# Mutating a nanobody against Kuenenbacteria TsaB

How do you grip a surface where greasy side chains sit among lysines and an arginine? That is the problem at this site, formed by strands and helices of TsaB (tRNA (adenosine(37)-N6)-threonylcarbamoyltransferase complex dimerization subunit type 1) from Candidatus Kuenenbacteria. A binder has to cover the nonpolar parts without stranding the charges.

All structures and binding changes here are computed by a model, not measured.

Target: MILFINTASSENITLALLDGKGEILVKKKIAAKYKQSEKLLVGIDRLMGGRKNLKKLIGIIAVKGPGSFTALRIGITTANTMAFGLRIPVVGVTDGLLEKLIKEGVSNLKKAKVGNYVMPEYGAEPNITTKKQ

Starting nanobody: QVQLQESGGGLVQPGGSLRLSCAASGSFLSAYTMGWYRQAPGKQREQVATINFLGLTNYADSVKGRFTISRDNAKNTVYLQMNSLKPEDTAVYYCNAARDTDDLGLDESWGQGTQVTVSS

Backbone model:
């Protein structure tokens, strides 16, 4: 399964689980004006039916913009941390409708390597390859 | 409003097996996360096993490898297969149906419970 995370809005979170072909298995929109980090983690836990099922993920798609910088950072940090712990690829996507974001994300996952991270900026490389600041 | 009725409890010797059933009426279970919970005398109710709307399962560490939750949407029924039963498994077992509200609250229904007693 592939996890899709969109926290670009400061008011709600969109999560989806996809099969290996990118078909939507379930989509959830969560009201998240407050406690966005906590609600993101609870939402993922409930979608997966518990934390042990995170091992069934083969990739993560995170929206990296446009949107609220604070809200985007929450989703991207969660996606990167999960990808690191699970040793799976994570990719960023920008702009467009949900179906287009998913299609782009699934395509990018086929080319992705474990260890690359999503940045909230304009396609920036992981911090390992960029100068500080 | 979903209504839940458990069955299949009883007396069993250590090492024995039981299969609990939870029949639902008033709504289809396909949209719900179903669960089995248990409460021993003097203890708080604890989660035993859950199965969500995608069929993903979760088990308490104490029952992992011995218990299996399953669902049969055609019969609107959820099961708990309990193998290698221990005296510590003695409790009232409750069926639960839950679905998320938009704010991640829970819309829950509970069964009346069925007694499981594991004794030599």
């Amino acid at each position: 399964m592939i996890l899709f995370i969109n926290t670009a809005s400061s008011e709600n979170i969109t999560l989806a689980l996809l099969d290996g072909k990118g078909e939507i298995l379930v989509k959830k929109k969560i009201a998240a004006k407050y406690k966005q980090s906590e609600k993101l983690l609870v939402g993922i836990d409930r979608l997966m039916g518990g934390r042990k099922n995170l091992k069934k993920l083969i990739g993560i798609i995170a929206v990296k913009g446009p949107g609220s910088f604070t809200a985007l950072r929450i989703g991207i940090t969660t996606a990167n941390t999960m990808a690191f712990g699970l040793r799976i690829p994570v990719v960023g996507v920008t702009d467009g409708l949900l179906e287009k974001l998913i299609k782009e994300g699934v395509s990018n996952l086929k080319k992705a390597k474990v260890g690359n991270y999503v940045m909230p900026e304009y396609g920036a490389e992981p911090n390992i390859t960029t100068k500080k600041q | 409003q979903v209504q839940l009725q458990e069955s299949g409890g009883g007396l069993v010797q250590p090492g024995g097996s039981l299969r609990l059933s939870c029949a639902a009426s008033g709504s289809f279970l396909s949209a719900y996360t179903m669960g089995w919970y248990r409460q021993a005398p003097g203890k708080q109710r604890e989660q035993v096993a859950t199965i969500n709307f995608l069929g993903l399962t979760n088990y308490a560490d104490s029952v992992k490898g011995r218990f299996t939750i399953s669902r049969d949407n055609a019969k609107n029924t959820v099961y708990l297969q309990m193998n290698s039963l221990k005296p510590e498994d003695t409790a009232v077992y409750y069926c639960n149906a839950a679905r998320d509200t938009d704010d991640l609250g829970l819309d829950e229904s509970w069964g009346q419970g069925t007694q499981v007693t594991v004794s030599s």

Numbering is sequential along each chain, rather than by an antibody scheme. Mutations are always in the binder, and each step is compared with the parent sequence, the best design up to that point.

## Step 1: p.Asp100Glu

The binder's Asp100, in CDR3, forms salt bridges with target Lys28 and Arg46. The predicted effect of p.Asp100Glu on affinity is detrimental, so the parent stays. The model cannot place this variant reliably. Since the charge is unchanged, the extra methylene may make the carboxylate harder to position between its partners.

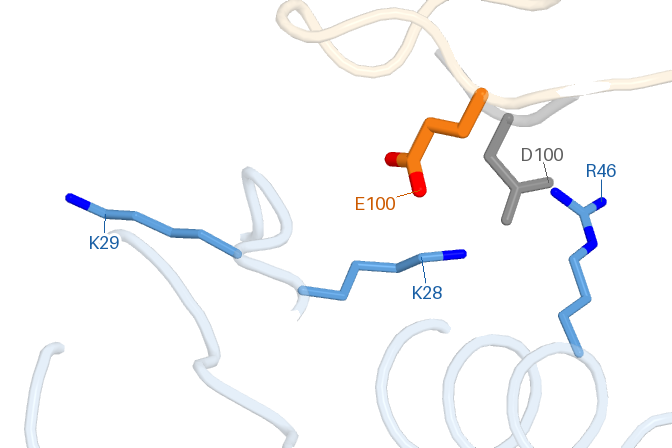
p.Asp100Glu laid onto the parent's pose near target Lys28, Lys29 and Arg46, with the old side chain gray, the new one orange and target residues blue. Throughout, dashed lines are the polar contacts of just the one model drawn; the text counts only contacts that most of the models share.

## Step 2: p.Leu56Met

Leu56, in the binder's CDR2, nestles against target Met1, Met48, Asn53 and Lys56. Probably, p.Leu56Met leaves the binder holding the target less tightly in the model, and it is dropped. No dependable pose emerges. Methionine is also hydrophobic, but its flexible, unbranched chain may fill this spot less well.

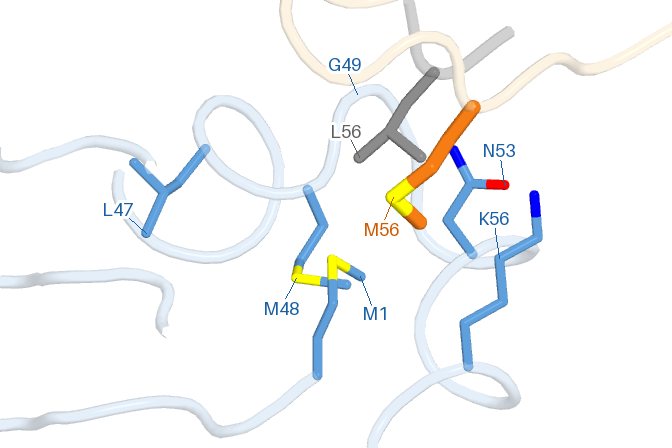
p.Leu56Met near target Met1, Leu47, Met48, Gly49, Asn53 and Lys56.

## Step 3: p.Leu54Ile + p.Gly55Ser + p.Asp102Tyr

In the binder's CDR2, Leu54 touches target Leu17, Leu25 and Val26, while Gly55 has no steady partner. In CDR3, Asp102 makes a backbone-to-backbone hydrogen bond with target Ala31. The predicted verdict on the three mutations is a gain, and all enter the parent sequence.

Ile54 retains only target Val26, and Ser55 makes no lasting contact. Tyr102 keeps the hydrogen bond and also lies against target Lys29, Ile30 and Ala31. A ring covering that strand is a plausible benefit, but this step cannot apportion the credit.

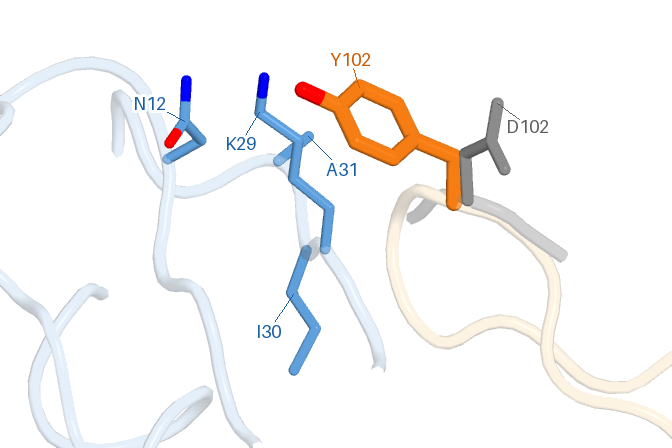
p.Asp102Tyr near target Asn12, Lys29, Ile30 and Ala31.

## Step 4: p.Ala31Pro

The binder's own Ala31, in CDR1, has no steady contact with the target. The model flags p.Ala31Pro as a possible large affinity loss, and alanine stays. The variant's placement is uncertain. Proline restricts the backbone and might disturb the loop, but the contacts offer no explanation.

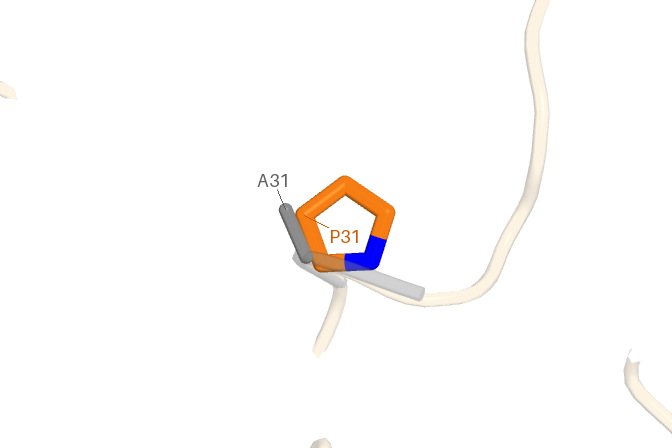
p.Ala31Pro, with no target residue close enough to draw.

## Step 5: p.Leu56Ile

Binder Leu56 rests against target Met1, Met48, Asn53 and Lys56. After p.Leu56Ile, the binder is expected to show a large loss in affinity relative to the parent, which is kept. The model finds no convincing arrangement. Isoleucine has leucine's volume but branches nearer the backbone, suggesting that shape matters here beyond hydrophobicity.

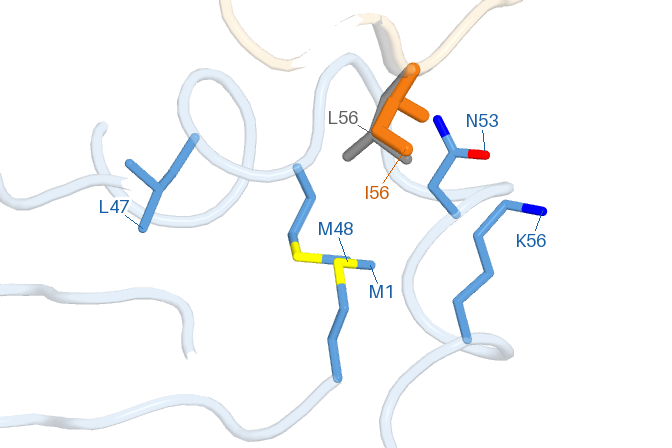
p.Leu56Ile laid onto the parent's pose near target Met1, Leu47, Met48, Asn53 and Lys56.

## Step 6: p.Thr57Gly + p.Tyr102Asp + p.Leu106Arg

The backbone of binder Thr57, in CDR2, hydrogen-bonds to target Asn53. In CDR3, Tyr102 covers target Lys29, Ile30 and Ala31, and Leu106 leans on target Arg46. The computed effect on affinity is strongly detrimental, and none of the three is kept.

The pose becomes unreliable. Glycine could loosen CDR2, aspartate gives up the ring, and arginine puts positive charge beside target Arg46. Any or all could be responsible.

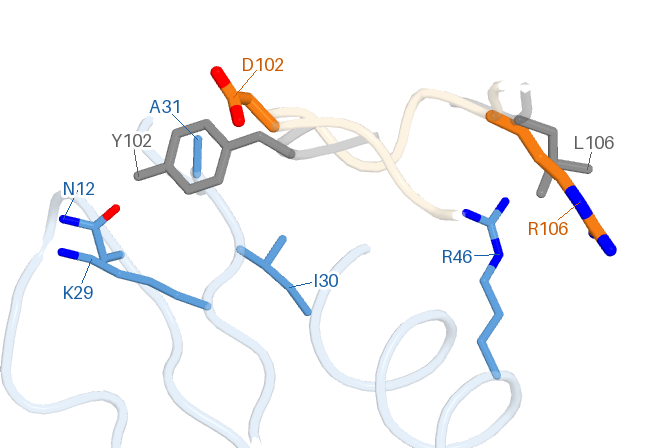
p.Tyr102Asp and p.Leu106Arg near target Asn12, Lys29, Ile30, Ala31 and Arg46.

## Step 7: p.Tyr102Gln

Binder Tyr102 lies along target Lys29, Ile30 and Ala31, hydrogen-bonding to the last through the backbone. The prediction is that p.Tyr102Gln leaves the binder attached far less tightly, so tyrosine stays. No trustworthy complex results. Glutamine could make the same backbone bond, so this single mutation points to the tyrosine side chain, probably its broad, flat surface.

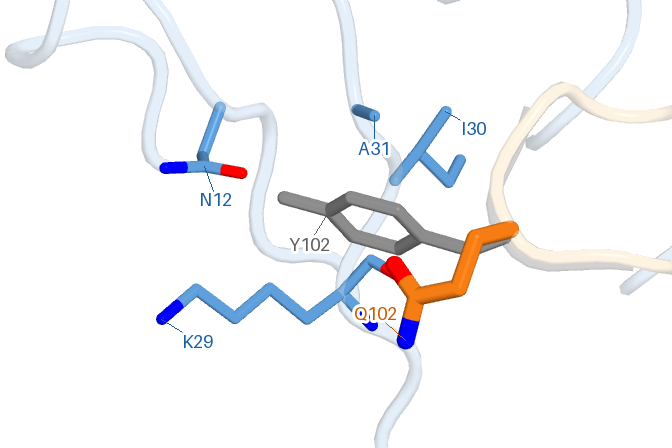
p.Tyr102Gln near target Asn12, Lys29, Ile30 and Ala31.

## Step 8: p.Asn52Asp

Asn52, in the binder's CDR2, hydrogen-bonds to the backbone of target Leu47. The model's verdict on p.Asn52Asp is a large loss, and it is discarded. The binder has no well-defined placement. Aspartate has nearly the same shape, but its charge is probably costly against target backbone, even on a site this rich in lysine.

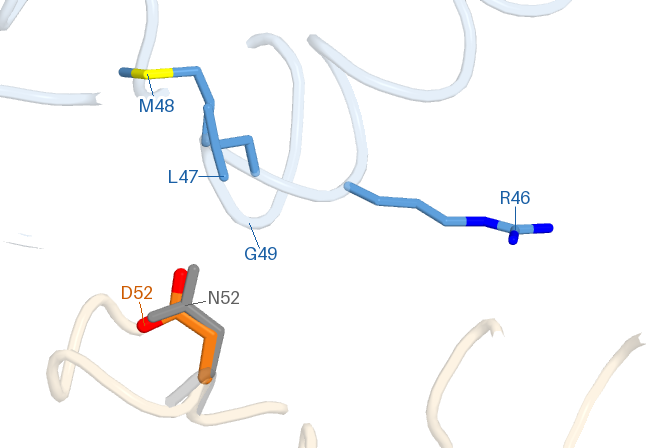
p.Asn52Asp laid onto the parent's pose near target Arg46, Leu47, Met48 and Gly49.

## Step 9: p.Phe53Val

In this parent, the binder's CDR2 residue Phe53 contacts target Val26, Lys28 and Leu47. The flag on p.Phe53Val is a possible gain in predicted affinity, and the mutation is carried forward.

Val53 only grazes target Val26, but its neighbour Ile54 now reaches target Leu25. Removing the bulky ring may let the loop settle closer to the strand. A residue that touches more of the target is not necessarily the better fit.

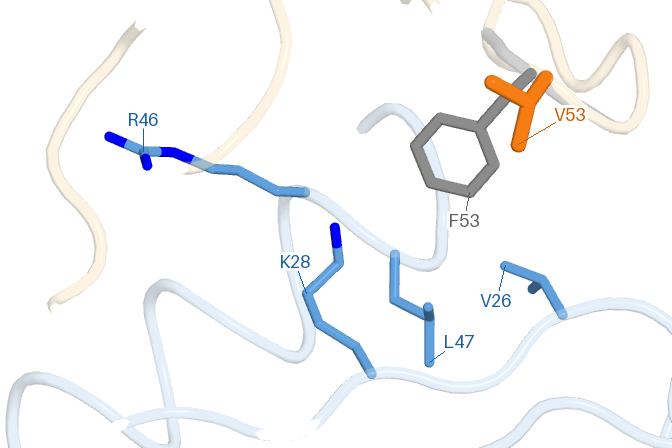
p.Phe53Val near target Val26, Lys28, Arg46 and Leu47.

## Step 10: p.Leu104Ser

Leu104, in the binder's CDR3, sits against target Ile30, Lys39 and Val42, and its backbone hydrogen-bonds to target Arg46. After p.Leu104Ser, expected affinity falls far below the parent's, so leucine remains. The model no longer settles on a pose. Serine is probably too small and polar to cover this nonpolar patch between strand and helix.

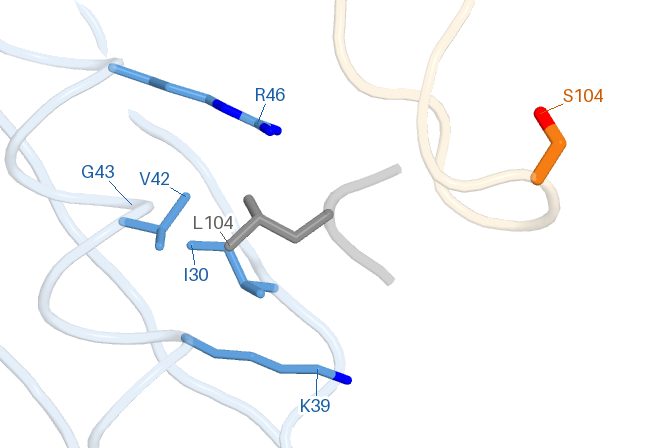
p.Leu104Ser laid onto the parent's pose near target Ile30, Lys39, Val42, Gly43 and Arg46.

## Step 11: p.Asn52Thr

Binder Asn52 still has its hydrogen bond to the backbone of target Leu47. The predicted effect of p.Asn52Thr on affinity is beneficial, and threonine joins the parent sequence.

Thr52 gives up that bond and just brushes target Arg46, Leu47, Met48 and Gly49, so the contacts do not explain the gain. Taken with the aspartate result, it suggests that a compact, uncharged residue matters more than the hydrogen bond.

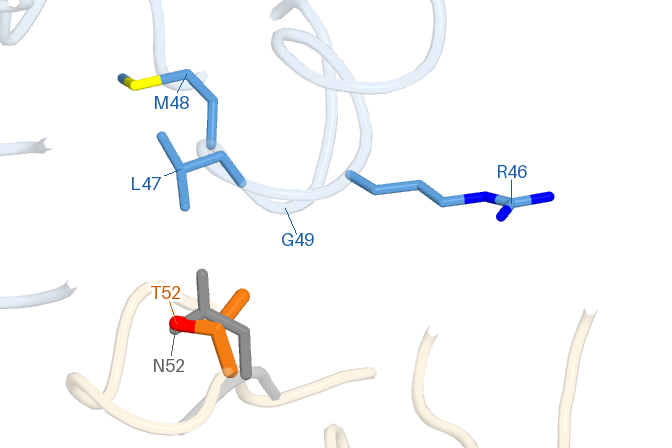
p.Asn52Thr near target Arg46, Leu47, Met48 and Gly49.

## Step 12: p.Val53Ile + p.Asp100Lys + p.Tyr102Trp

Binder Val53 touches target Val26, Asp100 pairs with target Lys28 and Arg46, and Tyr102 covers target Lys29, Ile30 and Ala31. Together, these mutations probably leave the binder much less tightly bound in the model, and the parent is retained.

The nanobody moves to a different surface. Ile53 meets target Leu41, Thr81 and Met82. Lys100 meets target Asn80, Phe84 and Tyr117, with a backbone hydrogen bond to Thr81. Trp102 meets target Arg73, Ile76 and Pro120, with a backbone hydrogen bond to Thr77. Charge reversal beside target Lys28 and Arg46 could explain the departure, though no variant isolates it.

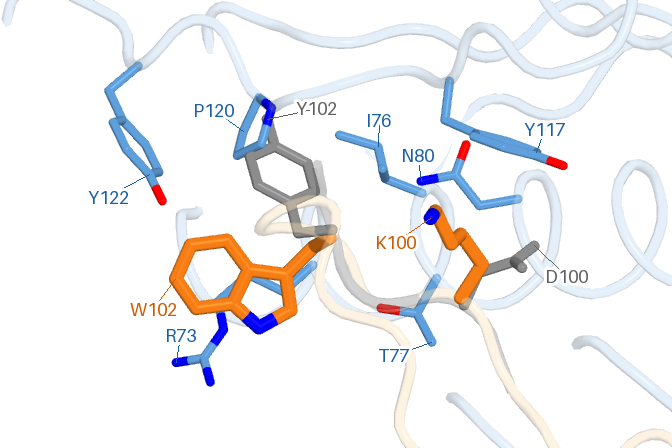
p.Tyr102Trp and p.Asp100Lys, with the old binder laid onto the new pose, near target Arg73, Ile76, Thr77, Asn80, Tyr117, Pro120 and Tyr122.

## Step 13: p.Ala31Pro

Binder Ala31 still has no steady target partner, in a parent that now carries Thr52 and Val53. The computed verdict on p.Ala31Pro is neutral, and the parent is unchanged. Pro31 makes no lasting contact either. The contrast with step 4 suggests that the revised CDR2 makes the pose more tolerant, or that the earlier result reflects model uncertainty.

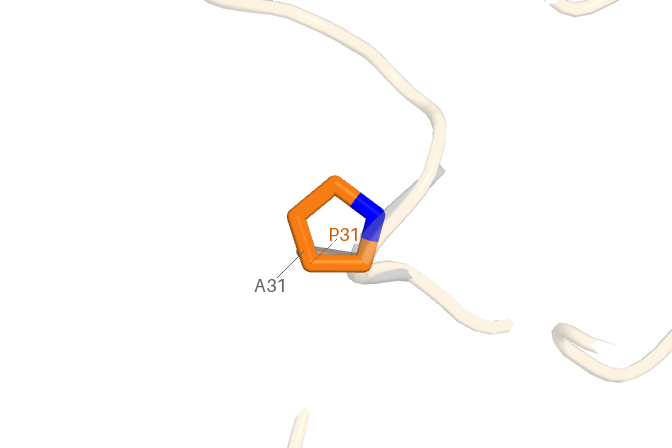
p.Ala31Pro, with no target residue near enough to show.

## Step 14: p.Leu56Trp

Binder Leu56 remains among target Met1, Met48, Asn53 and Lys56. The model flags p.Leu56Trp as a possible large affinity loss, and it is set aside. There is no reliable pose to inspect, but the indole is probably too bulky. With methionine and isoleucine also scoring below leucine, this spot appears selective for shape.

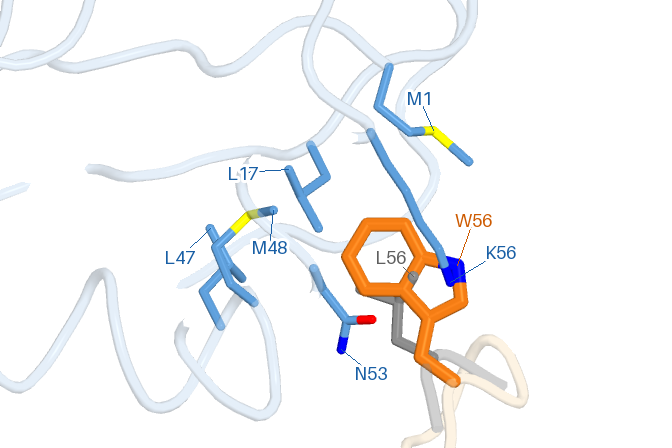
p.Leu56Trp near target Met1, Leu17, Leu47, Met48, Asn53 and Lys56.

## Step 15: p.Leu29Ile

Leu29, in the binder's CDR1, makes no persistent target contact. After p.Leu29Ile, the binder is predicted to be roughly at parity with the parent, which stays. Ile29 likewise finds no steady partner. The swap that is so costly at binder position 56 probably matters little here because there is no target surface to match.

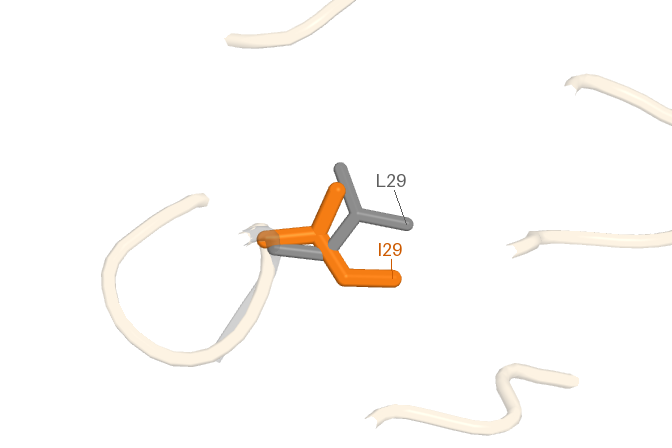
p.Leu29Ile, with no target residue within drawing range.

## Step 16: p.Thr52Asn + p.Ile54Leu + p.Tyr102Asp

Binder Thr52 skims target Arg46 through Gly49, Ile54 contacts target Leu17, Leu25 and Val26, and Tyr102 covers target Lys29, Ile30 and Ala31. All three revert to their starting residues. The predicted effect on affinity is strongly detrimental, so none is adopted.

Asn52 regains its bond to the backbone of target Leu47 and touches Gly49, while Leu54 has the same partners as isoleucine. Asp102 keeps only the backbone bond to target Ala31. Elsewhere, binder Lys64 picks up target Lys52, and binder Val53 loses target Val26. The loss agrees with the single mutations favoring Thr52 and Tyr102, but leaves position 54's share unknown.

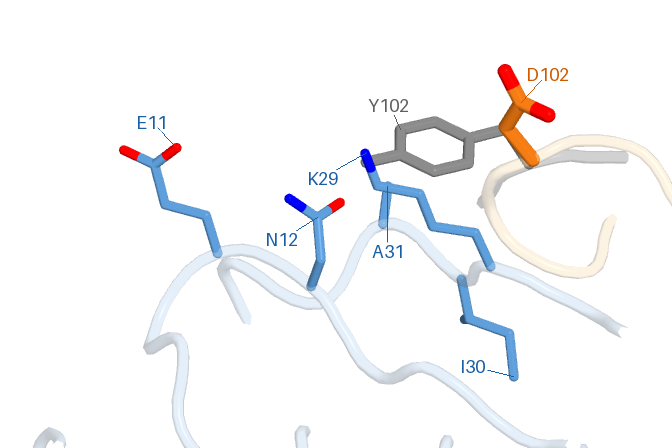
p.Tyr102Asp near target Glu11, Asn12, Lys29, Ile30 and Ala31.

## Step 17: p.Asp100Glu

Binder Asp100 continues to bridge target Lys28 and Arg46. On this parent, p.Asp100Glu probably leaves the modelled binder holding less tightly, and aspartate stays.

Glu100 keeps both salt bridges and presses against both partners, but binder Leu104 loses its contact with target Gly43. The longer side chain may preserve the ion pairs at the cost of nudging CDR3 out of place.

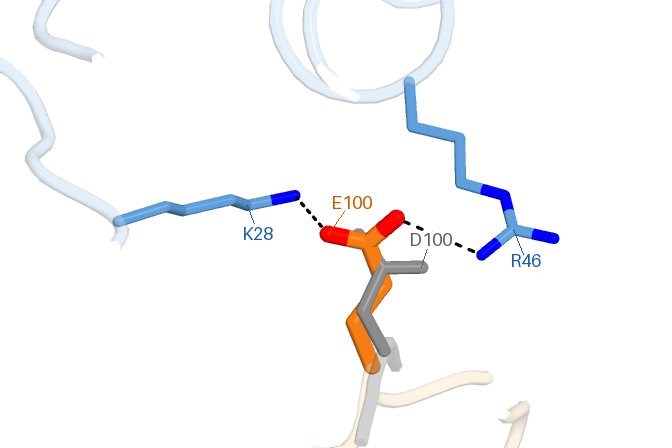
p.Asp100Glu near target Lys28 and Arg46.

## Step 18: p.Ile54Phe

Binder Ile54 fits against target Leu17, Leu25 and Val26. The predicted verdict on p.Ile54Phe is a large loss, and isoleucine is kept. The model cannot dock this variant with confidence. Leucine and isoleucine can both occupy this patch, so the larger, rigid ring is the likely problem.

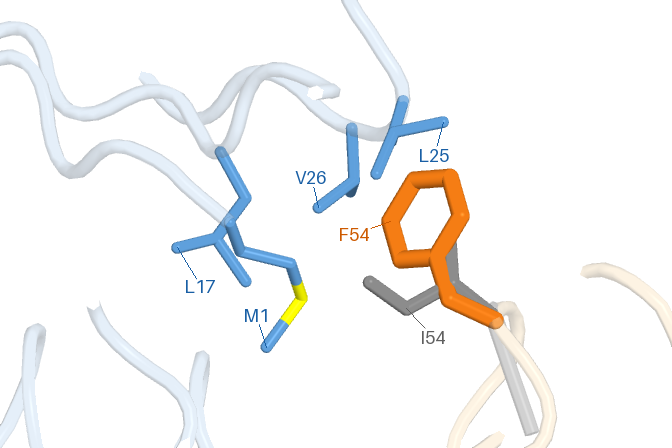
p.Ile54Phe laid onto the parent's pose near target Met1, Leu17, Leu25 and Val26.

## The resulting design and what the target wants

The best design is the one from step 11, carrying p.Asn52Thr + p.Phe53Val + p.Leu54Ile + p.Gly55Ser + p.Asp102Tyr. It is predicted to bind far better than the start, with a confidently modelled interface.

Final sequence: QVQLQESGGGLVQPGGSLRLSCAASGSFLSAYTMGWYRQAPGKQREQVATITVISLTNYADSVKGRFTISRDNAKNTVYLQMNSLKPEDTAVYYCNAARDTYDLGLDESWGQGTQVTVSS

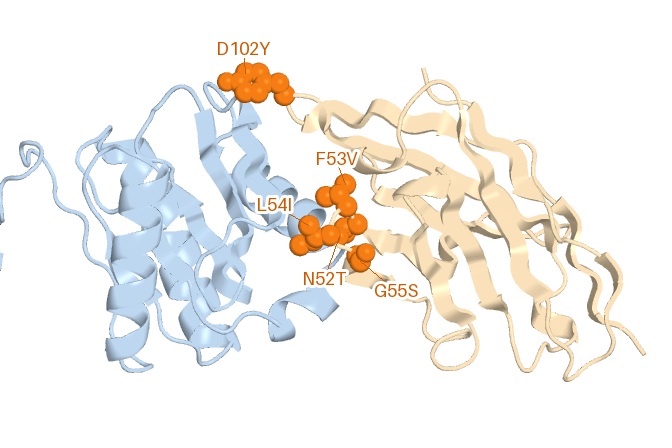
The whole final complex, with the target pale blue, the binder pale orange and side chains that differ from the start as orange spheres.

In CDR2, the predictions favor modest side chains of the proper shape: compact, neutral threonine at 52, valine at 53 against target Val26, and an aliphatic residue at 54 against target Leu17, Leu25 and Val26. Position 56 prefers leucine, beside target Met1 and Met48, to every alternative tried. The backbones of binder Thr57 and Tyr59 hydrogen-bond to target Asn53 and Lys52 respectively, and framework Asp61 forms a salt bridge with that lysine, though none of these is tested alone.

In CDR3, they favor a short acid at 100 for target Lys28 and Arg46, and tyrosine at 102 along target Lys29, Ile30 and Ala31. Leucine at 104 covers target Ile30, Lys39, Val42 and Gly43, while binder Leu106 rests on target Arg46.

The predictions argue against aromatic bulk at binder positions 53, 54 and 56, negative charge at 52, a longer acid at 100, and trading the ring at 102 or the leucine at 104 for a smaller polar residue. Positive charge at 100 or 106 also looks risky, although that evidence comes only from combined mutations.